User: How does a nanobody grip a surface where acidic side chains, which favor water, sit among greasy ones on a helix and the strand beside it? The target is the small ribosomal subunit protein bS6c from Cyanophora.

Target: MQVITLQKPSKKITYRTTYILKPSLTEEEITKEIEDYQKLLIDNGAEDIIIENTGKCRLAYLINKQNDGIYFQITYRGANTLVNILQRRMRLSINTLRYQTFKV

Starting nanobody: EVQLVESGGGLVQAGGSLRLSCAASGSISSPARVGWYRQAPGKQRVVVASIGRSGKPRYSNSVKGRFTISRDNAKNTVYLQMNSLKPEDTAVYYCWLLGRNYQFYWGQGTQVTVSS

Predicted starting complex, target first:
């Protein structure tokens, strides 16, 4: 049995980015931000995209004022450049408070 | 538990029209956002359209002007009216919805085939 596989030269690794949106955002703003990150990943060749809302959490004791945030986790598979693209967009977003990416 | 069932797919000649429906069952009402994506054989999935509770739609450039997304919150149903279909629109179309708890739910898909 012969299997013909298109080998892509770039390494594909699964990443997980956790990000926190401002708690003051409206439902429409939140869902647009979520969709925009998903679209960015799709447009740049991401595979196996999974988005999970991990719940609302307080930004605890590291901040003098109480800051709530809405926590999300997006898991995606692709080249390392994809992480840079996503993180750059999150850095520029006025609605995203924090983000952190791990290799899975 | 939420289940999404797409319908309305089929075979159509280029230039024709189809209307896709996606009915949500279970304990979900008035989803925050609903939408469609599609995946052609051997290709990456592509975002097609979405619409929030405000009723303002968003479209990918490849379908803008040809496709219309709508929602009927009373029926928990999402529609995609596809006009001026082209062979490159051939794909499995999946509906998705984003609940007010910000959980995504996905359907099983419906095949759309556009013959030349």

Expert: It has to cover the nonpolar patches while giving any charge it buries a partner. Every structure here is modelled, and every effect on binding is a prediction model's judgment, with nothing measured. Numbering runs sequentially along each chain, without an antibody scheme. Each mutant is compared with the reference, the best design so far.

User: The nanobody's Ser50, in CDR2, hydrogen-bonds to target Glu35. What does p.Ser50Arg do?

Expert: The mutant is far less likely to bind, by the model, which cannot place it reliably. Arginine could pair with glutamate, but these surroundings may not accommodate its length.

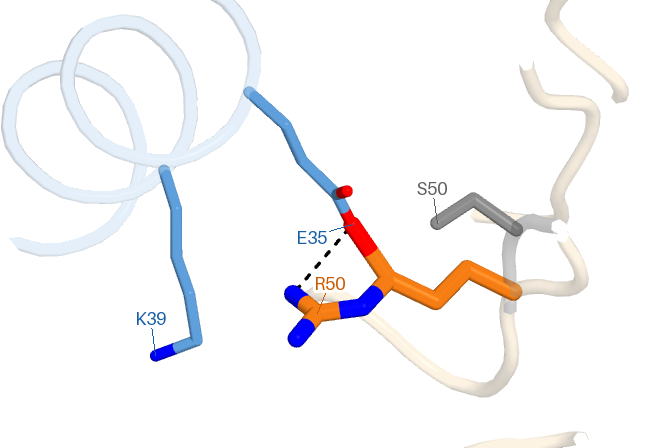
The p.Ser50Arg substitution near target Glu35 and Lys39, with the old side chain gray, the new one orange and target residues blue. These views use one predicted model apiece and draw its polar contacts as dashes; the discussion ignores those that don't recur across predictions.

User: In CDR3, Tyr102 lies against target Ile30, Thr31, Asn53 and Phe72. What about p.Tyr102Phe?

Expert: It scores far below the reference, with no dependable binding geometry. Only the hydroxyl is removed, so that group may matter, although the contacts show no hydrogen bond to explain why.

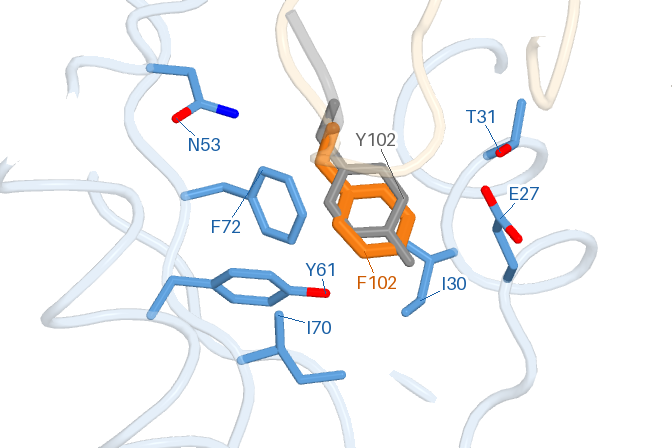
The p.Tyr102Phe substitution, with target residues including Ile30, Thr31, Asn53 and Phe72.

User: And if p.Tyr102Phe comes with p.Ser54Gly, at a CDR2 serine that hydrogen-bonds to target Glu28?

Expert: The pair is predicted to destabilize the complex greatly, and placement is again uncertain. Phenylalanine does that alone, so this says little about the glycine.

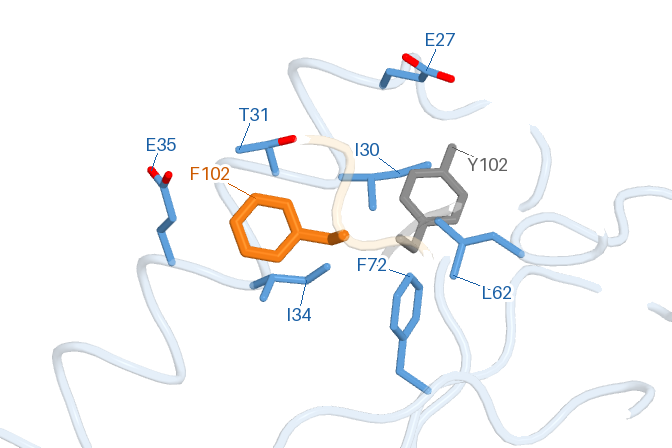
The p.Tyr102Phe substitution, with target residues including Ile30, Ile34 and Phe72.

User: Lys56 in CDR2 has no lasting contact with the target. Does p.Lys56Ser matter?

Expert: It is expected to enhance affinity, and this mutant becomes the reference. Ser56 only grazes target Glu28. The nanobody's Arg33 and Arg58 now rest against target Lys32, while its Ser54 loses the bond to Glu28. Any benefit is probably indirect, perhaps from the loop settling differently.

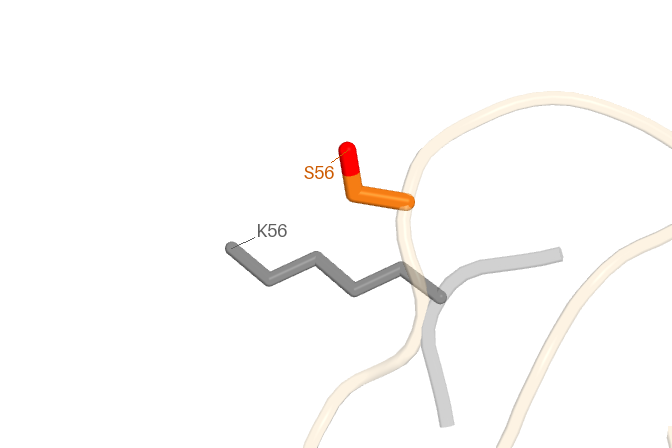
The p.Lys56Ser substitution, with no target residue close enough to draw.

User: Arg53, also in CDR2, forms a salt bridge with target Glu27. How does p.Arg53Lys fare?

Expert: This mutant is predicted to bind more weakly. Lysine keeps the bridge, but the nanobody's Ala32 shifts from target Glu27 to Thr31, and its Arg58 leaves target Lys32. Arginine's broad, flat tip may hold the arrangement in a way that charge alone cannot.

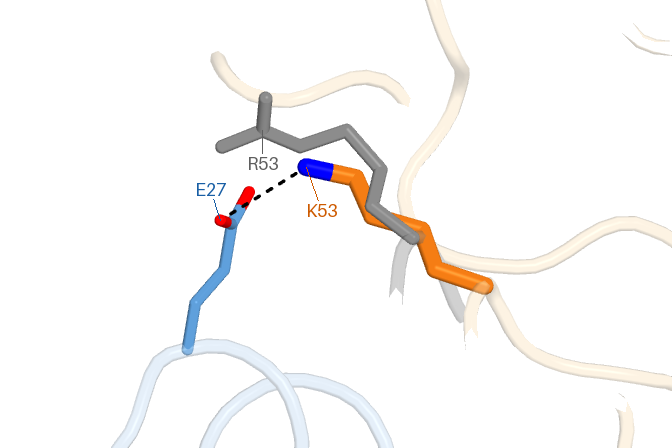
The p.Arg53Lys substitution beside target Glu27.

User: Arg33 in CDR1 bridges target Glu28 and Glu35 and touches Thr31 and Lys32, while the nanobody's Ser56 skims Glu28. What of p.Arg33Lys with p.Ser56Asp?

Expert: Together they are expected to reduce affinity sharply, and no trustworthy complex emerges. Lysine may struggle to span two carboxylates, and aspartate brings negative charge near target Glu28. Either could be responsible.

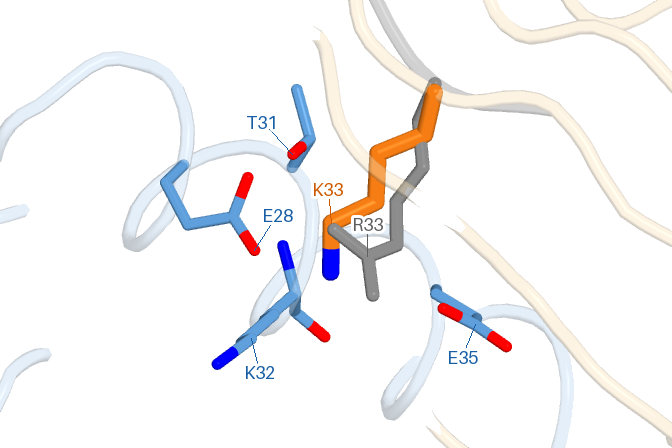
The p.Arg33Lys substitution laid onto the reference pose, with target Glu28, Thr31, Lys32 and Glu35.

User: In CDR3, Gln103 brushes target Ile50 and Ile51, and Phe104 sits against target Ile34, Gln38 and Ile51. What happens with p.Gln103Asn and p.Phe104Leu?

Expert: The double mutant scores above the reference and replaces it. Asn103 lies along target Glu52 and hydrogen-bonds to the backbone of Asn53. Leu104 touches target Gln38 and Ile51, making a backbone-to-backbone hydrogen bond with the latter. Framework Tyr37 also reaches target Gln38 and Ile42, though the nanobody's Trp106 leaves Gln38. The smaller side chains may let CDR3 draw up to the strand, but their shares cannot be separated here.

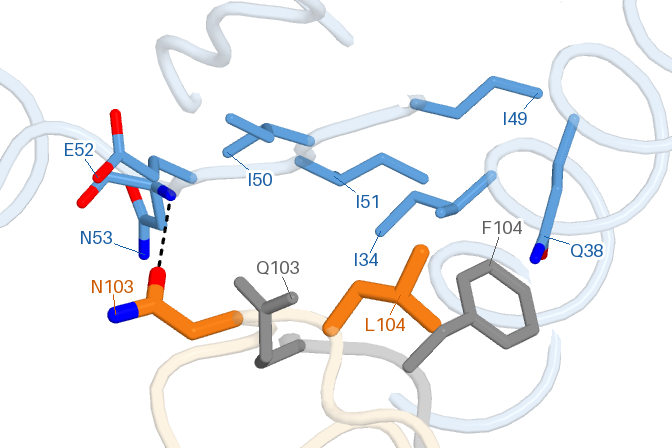
The p.Gln103Asn and p.Phe104Leu substitutions, with target Ile34, Gln38 and Ile49 through Asn53.

User: Arg53 bridges target Glu27, while Arg58, also in CDR2, bridges target Glu35 and Asp36 and touches Lys32. What follows from p.Arg53Ser with p.Arg58Gly?

Expert: Binding is predicted to be much weaker. Ser53 manages a hydrogen bond to target Glu27, Gly58 has no lasting contact, and the nanobody's Asn103 slips off target Glu52. Removing two positive charges from an acidic face is the likely cost.

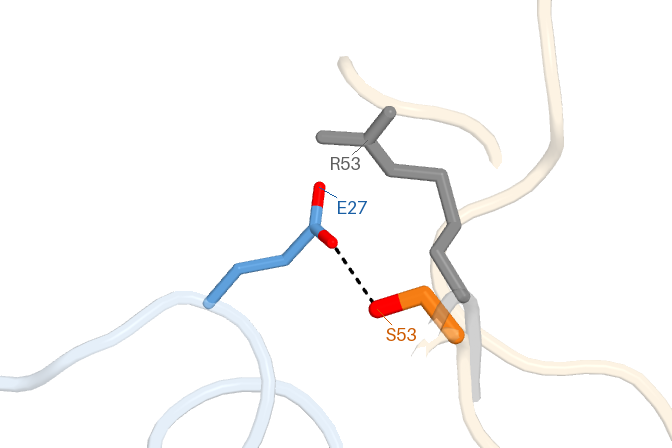
The p.Arg53Ser substitution beside target Glu27.

User: Ala32 in CDR1 rests against target Glu27. How about p.Ala32Leu?

Expert: By the model, binding becomes much less likely. Leucine still touches Glu27, but the nanobody's Arg33 loses its bridge to target Glu28, and its Tyr102 loses target Glu27 and Thr31. Its Arg58 also sits near the like charge of target Lys32. In this reference, the added bulk seems to displace neighboring contacts.

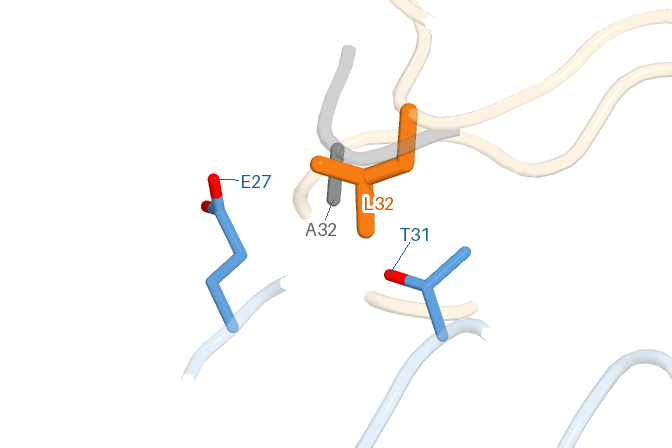
The p.Ala32Leu substitution beside target Glu27 and Thr31.

User: Take p.Arg33Tyr, p.Ser50Gly and p.Leu104Arg together. Arg33 bridges target Glu28 and Glu35, Ser50 bonds to Glu35, and Leu104 meets target Gln38 and Ile51.

Expert: They are predicted to destabilize the complex severely, leaving no credible arrangement. Two partners of target Glu35 disappear and a charge replaces a nonpolar contact, so there are several plausible causes.

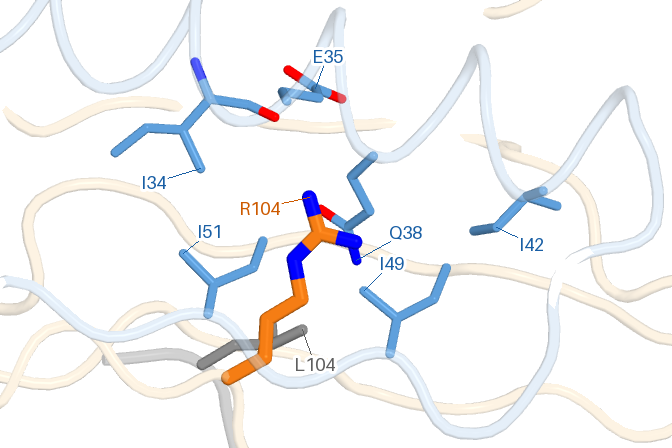
The p.Leu104Arg substitution laid onto the reference pose, with target residues including Ile34, Gln38 and Ile51.

User: Ser50 still hydrogen-bonds to target Glu35. What does p.Ser50Arg do in the present reference?

Expert: It scores far below that reference. Arg50 does form a salt bridge with Glu35, but the nanobody's Ala32, Tyr37 and Val47 lose target Glu27, Gln38 and Lys39, respectively. With these neighbors, the bridge apparently does not repay the disturbance.

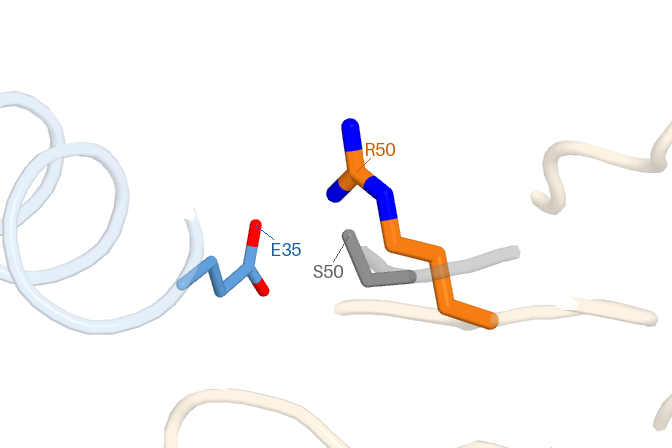
The p.Ser50Arg substitution beside target Glu35.

User: Suppose p.Ser50Arg, at that same Glu35 contact, comes with p.Ser54Gly and p.Leu98Ile. Ser54 grazes target Glu28, and Leu98 in CDR3 covers target Thr31 and Ile34.

Expert: This mutant is predicted to bind more tightly, so all three substitutions carry forward. Arg50 bridges target Glu35, Gly54 has no steady partner, and Ile98 touches target Thr31, Ile34 and Glu35. The nanobody's Trp96 and Trp106 gain target Gln38, although its Ala32, Val47 and Arg58 each lose a contact. Since arginine alone scores poorly, one or both companions probably help, perhaps by letting it fit.

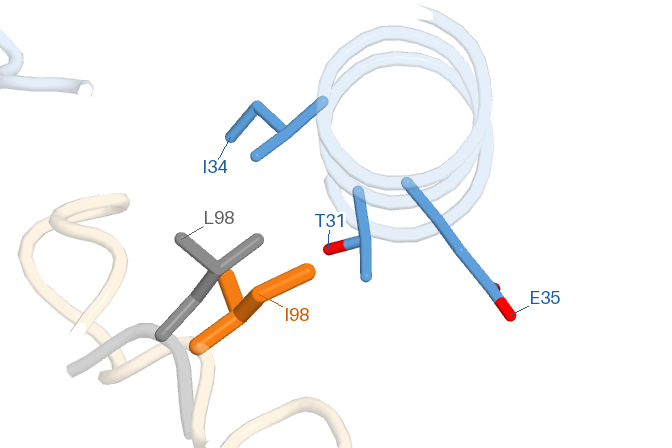
The p.Leu98Ile substitution beside target Thr31, Ile34 and Glu35.

User: Asn103 touches target Glu52 and bonds to the backbone of Asn53. What does reverting it with p.Asn103Gln do?

Expert: A large reduction in affinity is expected. Glutamine keeps the Glu52 contact but loses the hydrogen bond. Its extra methylene probably carries the amide out of position, which suggests that length matters here.

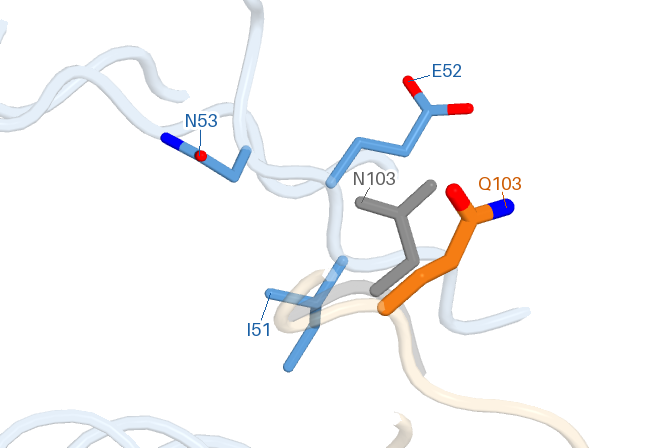
The p.Asn103Gln substitution beside target Ile51, Glu52 and Asn53.

User: What about p.Ile98Pro, p.Arg100Val and p.Leu104Pro, all in CDR3? Ile98 lies on the target helix, Arg100 just reaches target Glu27, and Leu104 touches target Gln38 and pairs with the Ile51 backbone.

Expert: The mutant is far less likely to bind, by the model, and its position is unresolved. Proline has no backbone NH to donate, and two of them could distort the loop, while valine removes a charge. None can be singled out.

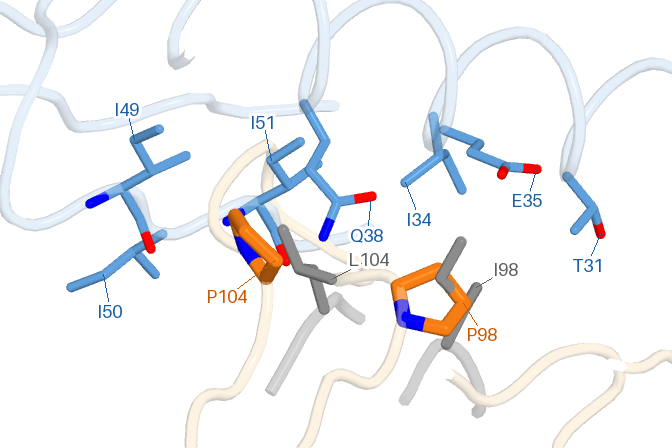
The p.Ile98Pro and p.Leu104Pro substitutions laid onto the reference pose, with target residues including Thr31, Ile34, Gln38 and Ile51.

User: And p.Leu104Phe alone, where leucine fits against target Gln38 and Ile51?

Expert: That reversion is predicted to destabilize the complex greatly. The backbone bond survives, but the ring leans on target Ile34 and Gln38, giving up the packing against Ile51. The nanobody's Trp96 loses target Gln38, while its Ala32 regains target Glu27. Leucine's shape seems better suited to the gap between helix and strand.

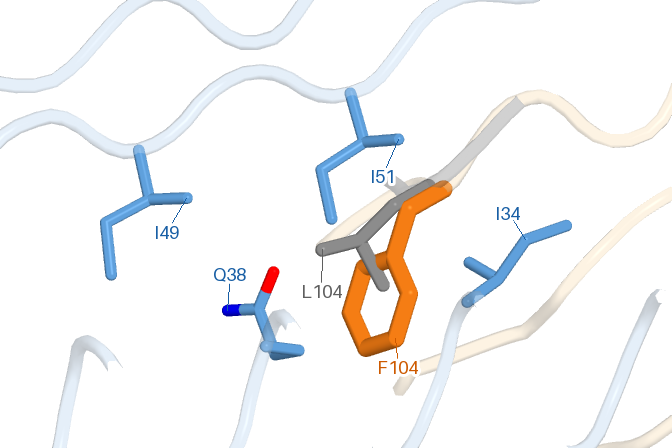
The p.Leu104Phe substitution among target Ile34, Gln38, Ile49 and Ile51.

User: Tyr102 now covers target Glu27, Ile30, Ile34 and Phe72, and the nanobody's Asn103 and Leu104 hold the strand. How do p.Tyr102Val, p.Asn103Asp and p.Leu104Ile fare together?

Expert: They score far below the reference, without a convincing docked structure. Valine covers less surface, aspartate brings a like charge toward target Glu52, and isoleucine branches closer to the backbone. Any of these might contribute.

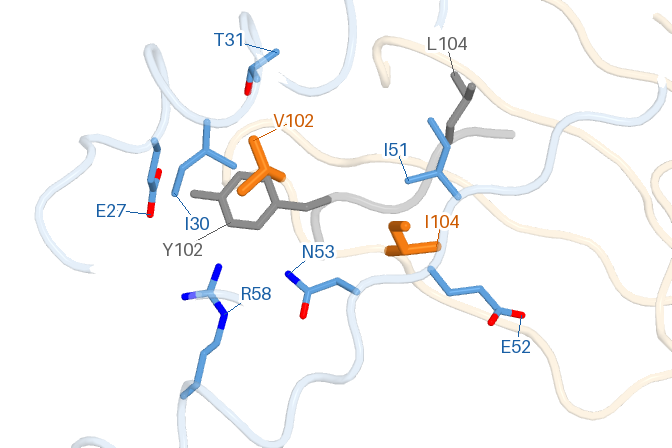
The p.Tyr102Val and p.Leu104Ile substitutions, with target residues including Ile30, Thr31, Ile51 and Asn53.

User: Ala32 now rests against target Thr31. What does p.Ala32Leu do here?

Expert: It is expected to enhance affinity, and the mutant becomes the reference. Leucine reaches target Glu27, with no other contacts changing. The same substitution scores poorly before positions 50, 54 and 98 change, so those changes may leave space for it to fill.

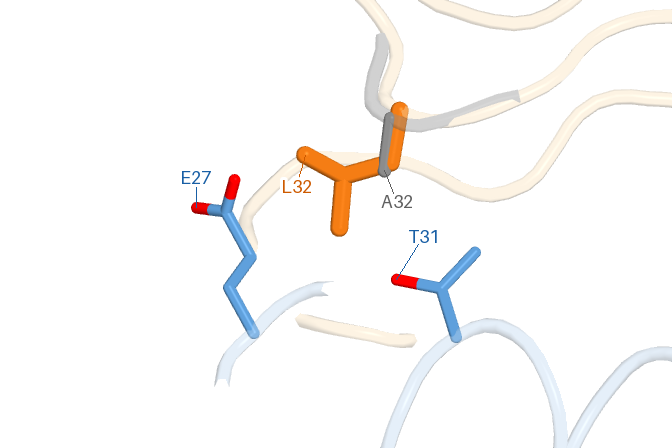
The p.Ala32Leu substitution beside target Glu27 and Thr31.

User: What about p.Tyr102Glu, at the ring lying on target Glu27, Ile30, Ile34 and Phe72?

Expert: Much weaker binding is predicted, and the model finds no reliable placement. A carboxylate probably suits neither the nonpolar patch nor the nearby target Glu27.

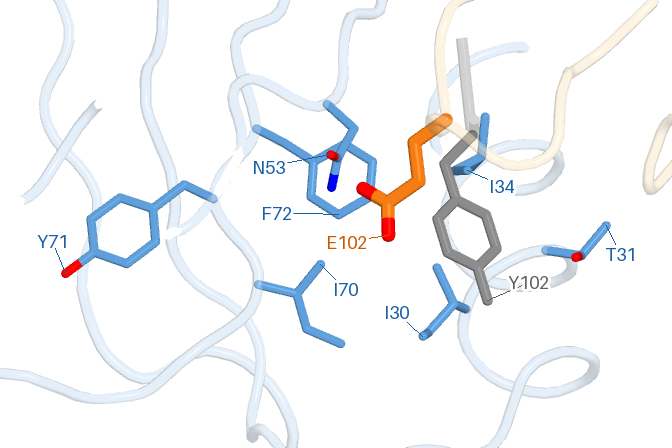
The p.Tyr102Glu substitution laid onto the reference pose, with target residues including Ile30, Ile34 and Phe72.

User: Which design comes out best overall?

Expert: The one carrying p.Ala32Leu, p.Ser50Arg, p.Ser54Gly, p.Lys56Ser, p.Leu98Ile, p.Gln103Asn and p.Phe104Leu. It is predicted to bind far more tightly than the start, with a confidently modelled interface.

Final nanobody: EVQLVESGGGLVQAGGSLRLSCAASGSISSPLRVGWYRQAPGKQRVVVARIGRGGSPRYSNSVKGRFTISRDNAKNTVYLQMNSLKPEDTAVYYCWLIGRNYNLYWGQGTQVTVSS

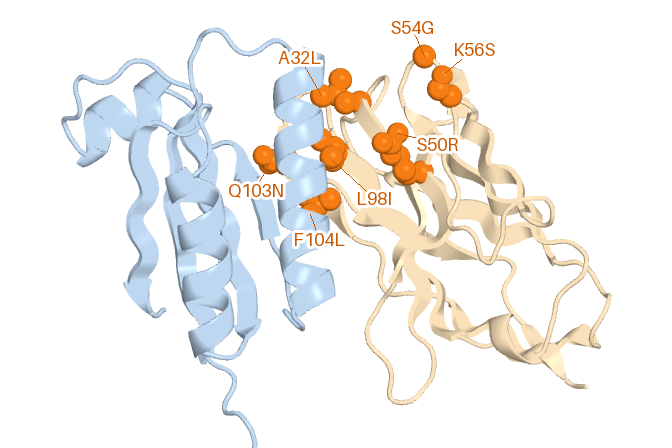
The whole final complex, with the target pale blue, the nanobody pale orange and side chains that differ from the start as orange spheres.

User: So what does this target want from a binder?

Expert: The predictions favor arginines facing the acidic helix: the nanobody's Arg33 and Arg50 for target Glu35, Arg33 also for Glu28, and Arg53 and Arg100 for Glu27. On the nonpolar side, they favor its Tyr102 over target Ile30, Ile34 and Phe72, and its Ile98 on target Thr31 and Ile34. The strand suits a short amide at nanobody position 103, bonding to the target Asn53 backbone, and leucine at 104 against target Ile51. The nanobody's Tyr37, Arg45, Trp96 and Trp106 cover target Gln38 and Ile42 between them.

The predictions disfavor removing positive charge opposite the helix, phenylalanine or glutamate at nanobody position 102, and larger side chains at 103 or 104. Even lysine for Arg53 scores lower. Mutants with CDR3 prolines also fare poorly, though proline never appears alone. The nanobody's Arg50 and Leu32 are favored only in certain combinations, so added bulk has to be judged together with its neighbors.